The target is a polymerase beta nucleotidyltransferase domain-containing protein from Cyclobacteriaceae.

Target sequence: MKGEKYSIKKQKVQKVNEPLAMAYDVSQDVELPGFLEQHREELIDLCKKHYVERMFVFGSVLNENFSSESDVDFLIKIKEVPVDVYTDSFFEIYEGLQNILNRKVDLLTEQSISNPYFLEEINRTKTLIYSE

Starting binder: EEEERREERLLRRFRFFKRFLEEAEDDFKRNGSIRELVGEFREELDEAMEEKDFEEAREVIRELLEHLEDEAGRDRRVRRFYRRLRAFVDVLAQ

Co-folded model of the target and the binder:
């Protein structure tokens, strides 16, 4: 019991020490939940219209316990565009996501994430929706 | 006319933020201290927007973020709100 528990912790630490970003990008292998998949083209069109370089979904939406009352967490990177275009794109994406999904969303930008533990959690759980 | 177009864009951006704060007040009905704090800053934001003092509007948002920082470390719902607010601050600071 103690040895097996200790061995498991060492395995996790060992995986973190390697350049595992490419090997641990399992988000590319995970299918979207059905309610997101049915809107995939709308989500892609929204991204193209508003200068999105890439969009991920993360968090509870990827768990089987996700419900119709749950918020959906999105992470985006907006292209390098003039400041007014960047700002308008963010708010148009925010509003567009809520309209497409008919529910509240949380929209984060990659540059707004400063907590390394939160960033690690997102990278571990995120699923790609759109990348140009 | 160029000034008017810039003003309309700024008003639209802060109007989105005001709605965001209103939703947060509803979300924190059972956390009276956070709900009251957000409400106070929403009223300050309203005043700044009515006066078209967009620099003050930005400062109101920054100050709210600072007030939430410690509680975000202790409360998961406040931390979620703090993260959303931080994304808005980054966007507005552009």
């Amino acid at each position: 019991m103690k040895g097996e528990k200790y061995s498991i912790k060492k395995q996790k630490v060992q995986k973190v020490n390697e350049p595992l970003a490419m090997a641990y990008d399992v988000s590319q292998d995970v299918e979207l939940p059905g309610f997101l998949e049915q809107h995939r083209e709308e989500l892609i069109d929204l991204c193209k219209k508003h200068y999105v370089e890439r969009m991920f979904v993360f968090g509870s939406v990827l768990n089987e316990n996700f419900s119709s009352e749950s918020d959906v967490d999105f992470l985006i990177k907006i292209k390098e565009v003039p400041v007014d275009v960047y700002t308008d794109s963010f708010f148009e994406i925010y509003e567009g996501l809520q309209n497409i999904l008919n529910r509240k969303v949380d929209l984060l930008t990659e540059q707004s994430i400063s907590n390394p533990y939160f960033l690690e959690e997102i990278n571990r759980t995120k699923t790609l929706i759109y990348s140009e | 006319e160029e000034e008017e177009r810039r003003e309309e864009r700024l008003l639209r951006r802060f109007r989105f933020f005001k709605r965001f704060l209103e939703e947060a007040e509803d979300d924190f009905k059972r956390n009276g201290s956070i709900r009251e704090l957000v409400g106070e800053f929403r009223e300050e934001l309203d005043e700044a927007m009515e006066e078209k003092d967009f620099e003050e509007a930005r400062e109101v948002i920054r100050e709210l973020l600072e007030h939430l920082e410690d509680e975000a470390g202790r409360d998961r719902r406040v931390r979620r709100f703090y993260r959303r607010l931080r994304a808005f601050v980054d966007v507005l600071a552009q």

All structures and binding outcomes here are computed predictions, not measurements.

## Design 1: M49I

Binder M49, in helix 2, has no steady contact with the target. Is predicted binding lower or higher after M49I?

Neither; it is essentially the same. I49 also stays clear of the target, which probably explains why. The starting binder remains the best design so far.

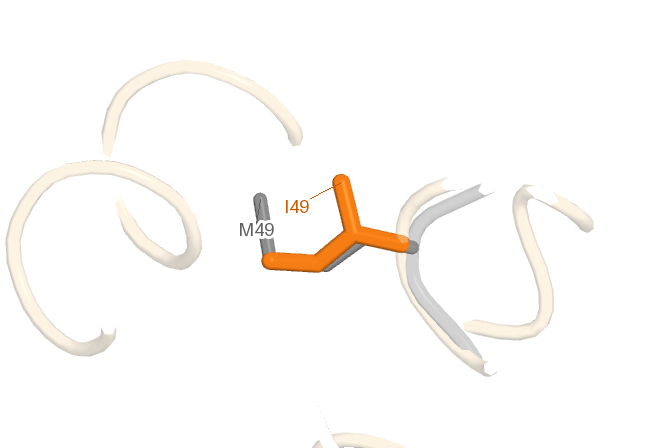
M49I, with the old binder laid onto the new pose and no target residue in range; close-ups show old side chains gray, new ones orange and target residues blue. Each close-up shows one of several predicted models, with close polar atoms joined by dashes; some don't hold up in repeat predictions, and the text doesn't count them.

## Design 2: R13Q

Binder R13, in helix 1, lies against target D84, T87 and F91 and forms salt bridges with D84 and D88. Should I prioritize R13Q?

There is no particular reason to, as predicted binding is unchanged. Q13 hydrogen-bonds to target T87 and still meets F91, perhaps offsetting the lost salt bridges. The mutation is not kept.

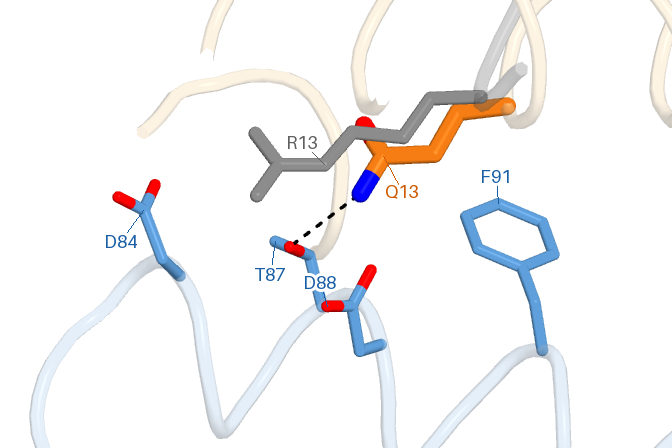
R13Q with target D84, T87, D88 and F91.

## Design 3: R9N

Binder R9, in helix 1, forms a salt bridge with target D84. Which way does R9N shift predicted affinity?

Neither way, so R9 stays. N9 only grazes target D88, suggesting that the salt bridge is dispensable.

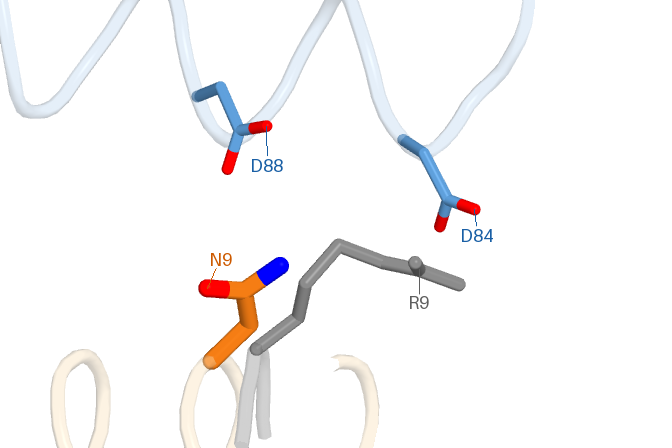
R9N with target D84 and D88.

## Design 4: R5A/R13Q

In binder helix 1, R5 has no steady target contact, while R13 meets target D84, T87, D88 and F91. Is binding preserved, improved or reduced following R5A/R13Q?

It is predicted to be preserved. A5 makes no lasting contact, and Q13 again reaches target T87 and F91, so R5A seems to add nothing. Neither mutation is kept.

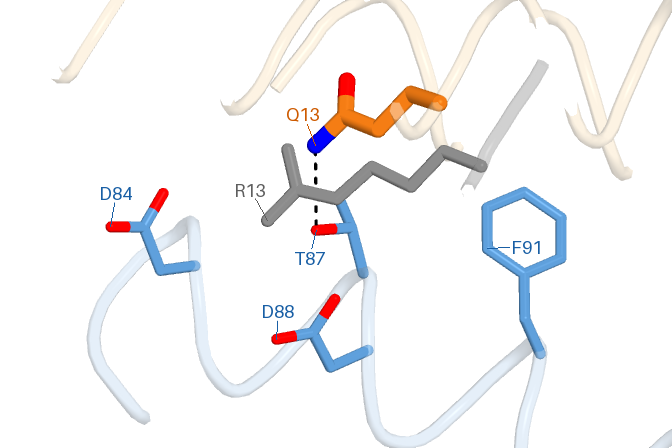
R13Q with target D84, T87, D88 and F91.

## Design 5: E23Y/R83L

Binder E23, in helix 1, brushes target K104, and binder R83, in helix 4, rests on target F118. Is binding lost with E23Y/R83L?

Yes, predicted binding declines, and the pair is dropped. The model cannot place this binder reliably, so its contacts offer no explanation and neither mutation can be singled out.

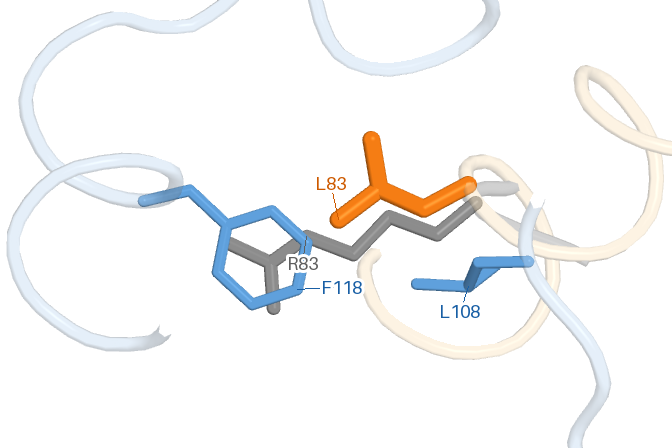
R83L with target L108 and F118, the variant laid onto the earlier pose.

## Design 6: R12E/A87K

Binder R12, in helix 1, forms a salt bridge with target E92, and binder A87, in helix 4, sits against target L108. Is R12E/A87K worth making?

Probably not; binding is predicted to fall sharply, and both are discarded. No reliable pose emerges. E12 might repel the target's acidic residues, or the long, charged K87 might crowd L108, but these possibilities cannot be separated.

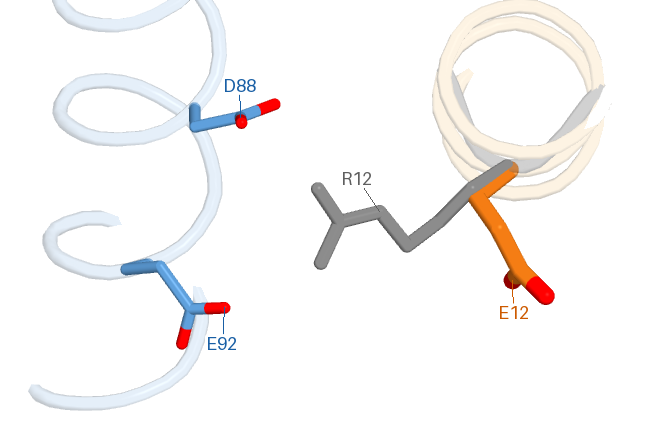
R12E with target D88 and E92, the variant laid onto the earlier pose.

## Design 7: R86K

Binder R86, in helix 4, hydrogen-bonds to the backbone of target S112. Is predicted binding lower or higher after R86K?

It is about level, so R86 stays. K86 only skims target S112 and S114, suggesting that the hydrogen bond contributes little.

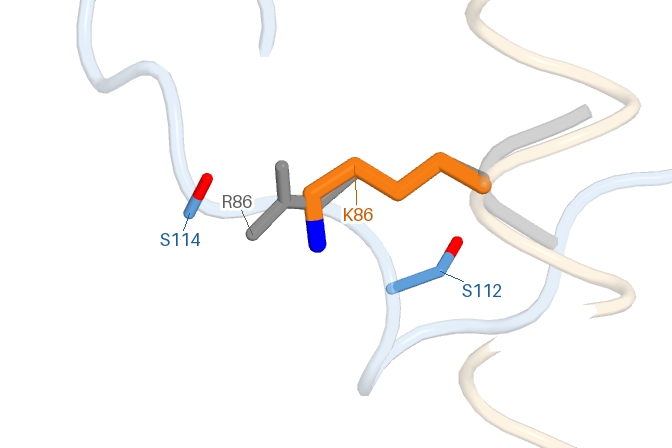
R86K with target S112 and S114.

## Design 8: D27Q

Binder D27, in helix 1, forms a salt bridge with target K104. Does D27Q deserve priority?

Not especially; binding is expected to hold, and D27 stays. Q27 has no steady target contact, so this charge pair also appears optional.

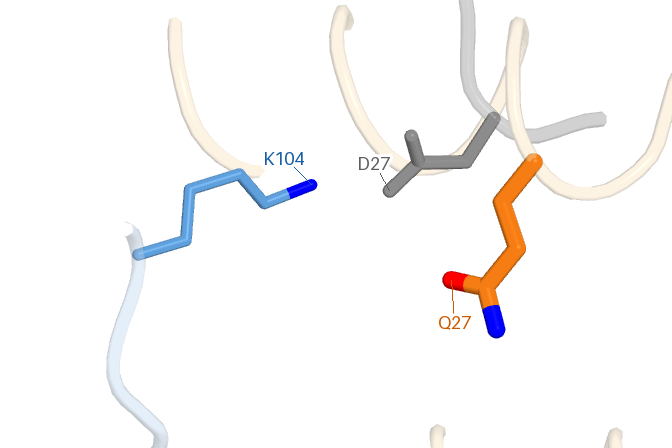
D27Q with target K104.

## Design 9: D27W/R83F

Binder D27 pairs with target K104, and binder R83 lies on target F118. In which direction does D27W/R83F move affinity?

Downward, by prediction, and the pair is dropped. The pose is too uncertain to read. Since D27Q is tolerated, losing the salt bridge is an unlikely explanation. Designs 5 and 9 both make binder position 83 hydrophobic, but both also add an aromatic residue to helix 1, so the cause is unresolved.

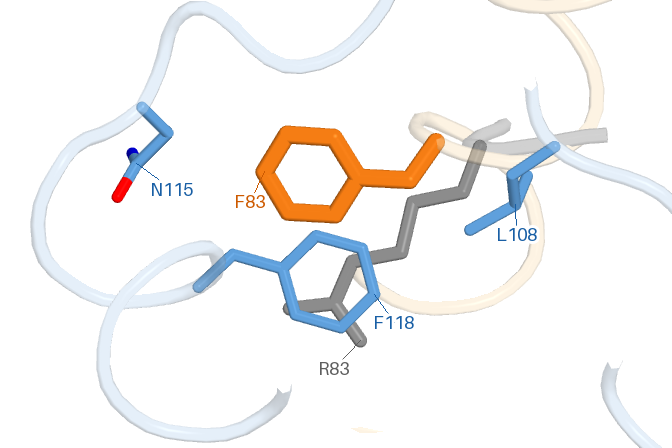
R83F with target L108, N115 and F118.

## Design 10: Q94F

Binder Q94, the last residue of the chain, touches target V83 and Y86. Does Q94F preserve, improve or reduce binding?

It is predicted to preserve it. Binder F94 touches only target V83, so the ring apparently finds little extra to grip. The starting binder is still the best design so far.

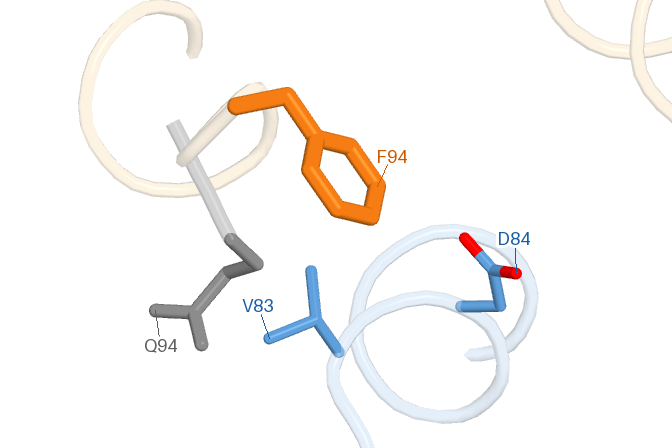
Q94F with target V83 and D84, the old binder laid onto the new pose.

## Design 11: F16I/F88M

Binder F16, in helix 1, contacts target F91 and E95, while binder F88, in helix 4, contacts target F90, F91 and Y94. Is binding lost with F16I/F88M?

No, a large gain is predicted, making this the best design so far. I16 keeps the old contacts and adds target Y94, while M88 meets the same aromatic residues as F88. Binder R19 also gains a salt bridge with target E95. A compact isoleucine and a flexible methionine may fit the target's rings better than rigid phenylalanines do, though the credit belongs to the pair.

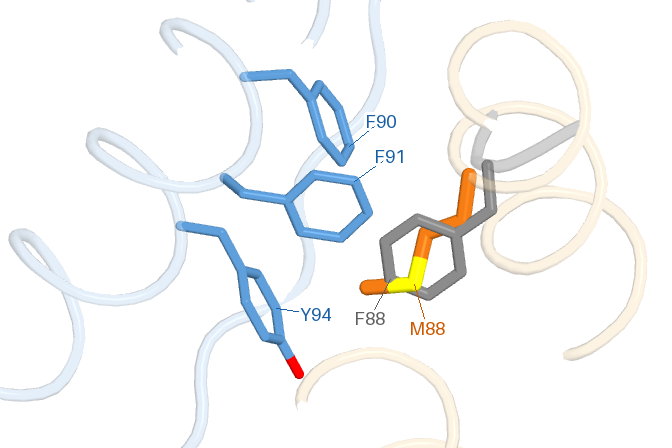
F88M with target F90, F91 and Y94.

## Design 12: V91F

Binder V91, in helix 4, nestles against target Y86, T87, F90 and F91, and its backbone hydrogen-bonds to T87. Is V91F worth a try?

Probably not; predicted binding drops steeply, so V91 stays. There is no trustworthy pose, but the valine's snug surroundings plausibly leave no room for a ring.

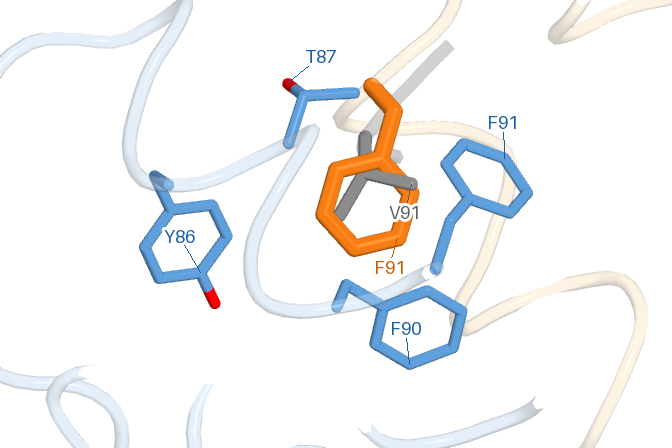
V91F with target Y86, T87, F90 and F91.

## Design 13: R84Q

Binder R84, in helix 4, lies against target D106 and forms a salt bridge with it. Is predicted binding lower or higher after R84Q?

Higher, and R84Q joins F16I/F88M in the best design so far. Q84 contacts target Y94, D106 and L107 and hydrogen-bonds to the L107 backbone. The shorter, neutral amide seems to suit this target strand better than arginine does.

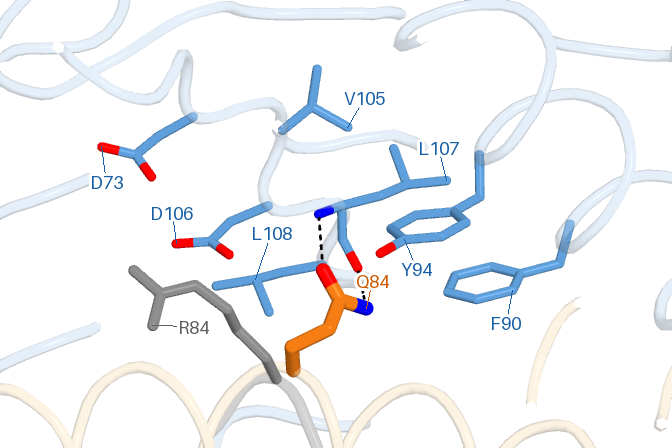
R84Q with target D73, F90, Y94, V105, D106, L107 and L108.

## Design 14: I16L

Binder I16 sits against target F91, Y94 and E95. Should I prioritize I16L?

No; predicted binding falls a long way, and I16 stays. L16 keeps target F91 but loses Y94 and E95. Leucine matches isoleucine in size but branches farther from the backbone, so shape probably matters here. The original phenylalanine also misses Y94.

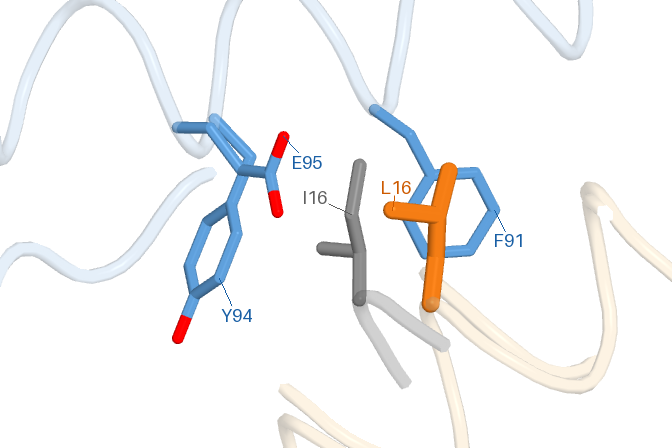
I16L with target F91, Y94 and E95.

## Design 15: R80K

Binder R80, in helix 4, now forms a salt bridge with target D71. Which way does R80K shift affinity?

No real shift is predicted, so R80 stays. K80 touches target D71 and forms salt bridges with D73 and D106. Either positive side chain seems to serve this acidic cluster.

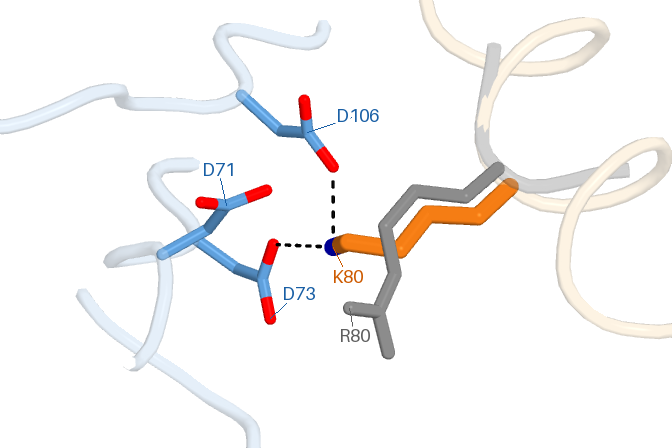
R80K with target D71, D73 and D106.

## Design 16: R80D

With binder R80 still paired to target D71, is binding preserved, improved or reduced following R80D?

Predicted binding is reduced, and the mutation is dropped. D80 makes no steady contact, and binder D90 loses its hydrogen bond to target Q111. A short, negative side chain is probably repelled by the aspartates that arginine and lysine attract.

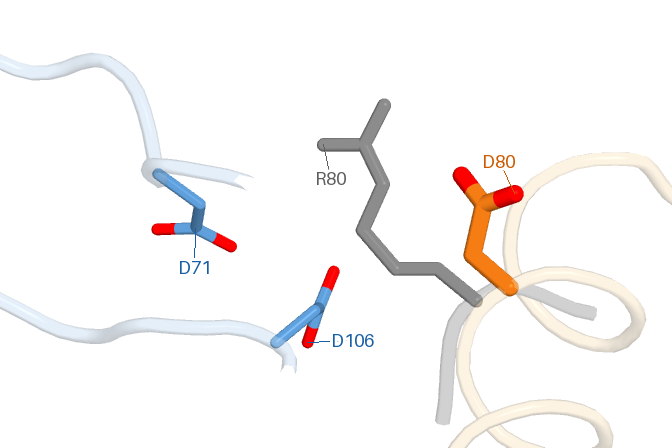
R80D with target D71 and D106.

## Design 17: R13Q

In the best design so far, binder R13 forms salt bridges with target D84 and D88, hydrogen-bonds to the D84 backbone and touches T87. Is binding lost with R13Q here?

No, it is predicted to rise, and the mutation is kept. Q13 rests on target T87 and F91 and hydrogen-bonds to D88. The same mutation makes no difference in the starting binder, so its benefit appears to depend on the mutations adopted since.

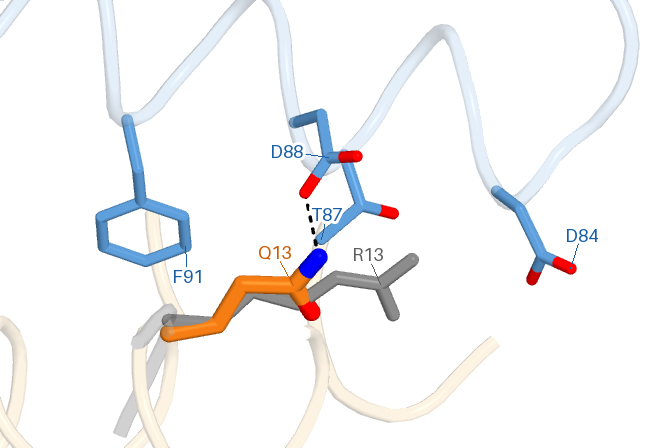
R13Q with target D84, T87, D88 and F91.

## What does this target want?

The best design overall carries R13Q/F16I/R84Q/F88M and is predicted to bind far better than the start, with a confidently modelled interface.

Final binder: EEEERREERLLRQFRIFKRFLEEAEDDFKRNGSIRELVGEFREELDEAMEEKDFEEAREVIRELLEHLEDEAGRDRRVRRFYRQLRAMVDVLAQ

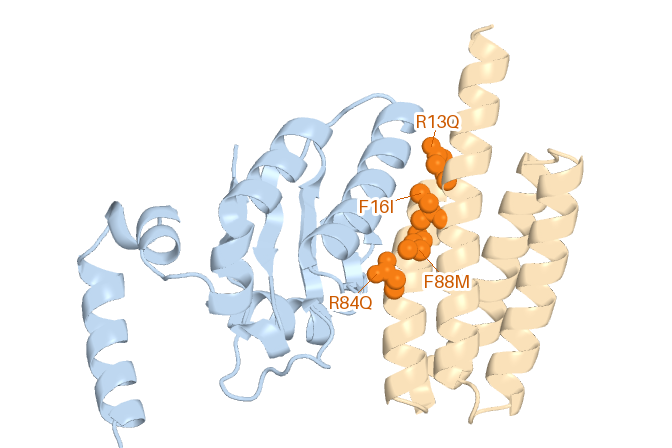
The final complex, with the target pale blue, the binder pale orange and the mutated side chains as orange spheres.

The predictions favor a close hydrophobic fit between binder helices 1 and 4 and target F90, F91 and Y94. On the binder, that means isoleucine at 16 together with methionine at 88, and a small valine at 91, with L92 alongside. They also favor glutamine at binder position 84, reaching the target L107 backbone, and, in that setting, glutamine at 13. Binder position 80 does best with a positive charge facing target D71, D73 and D106, while the salt bridges from binder R9 and D27 appear individually expendable.

The predictions argue against leucine at binder position 16, phenylalanine at 91 and aspartate at 80. They also disfavor R12E/A87K, E23Y/R83L and D27W/R83F, though only as pairs.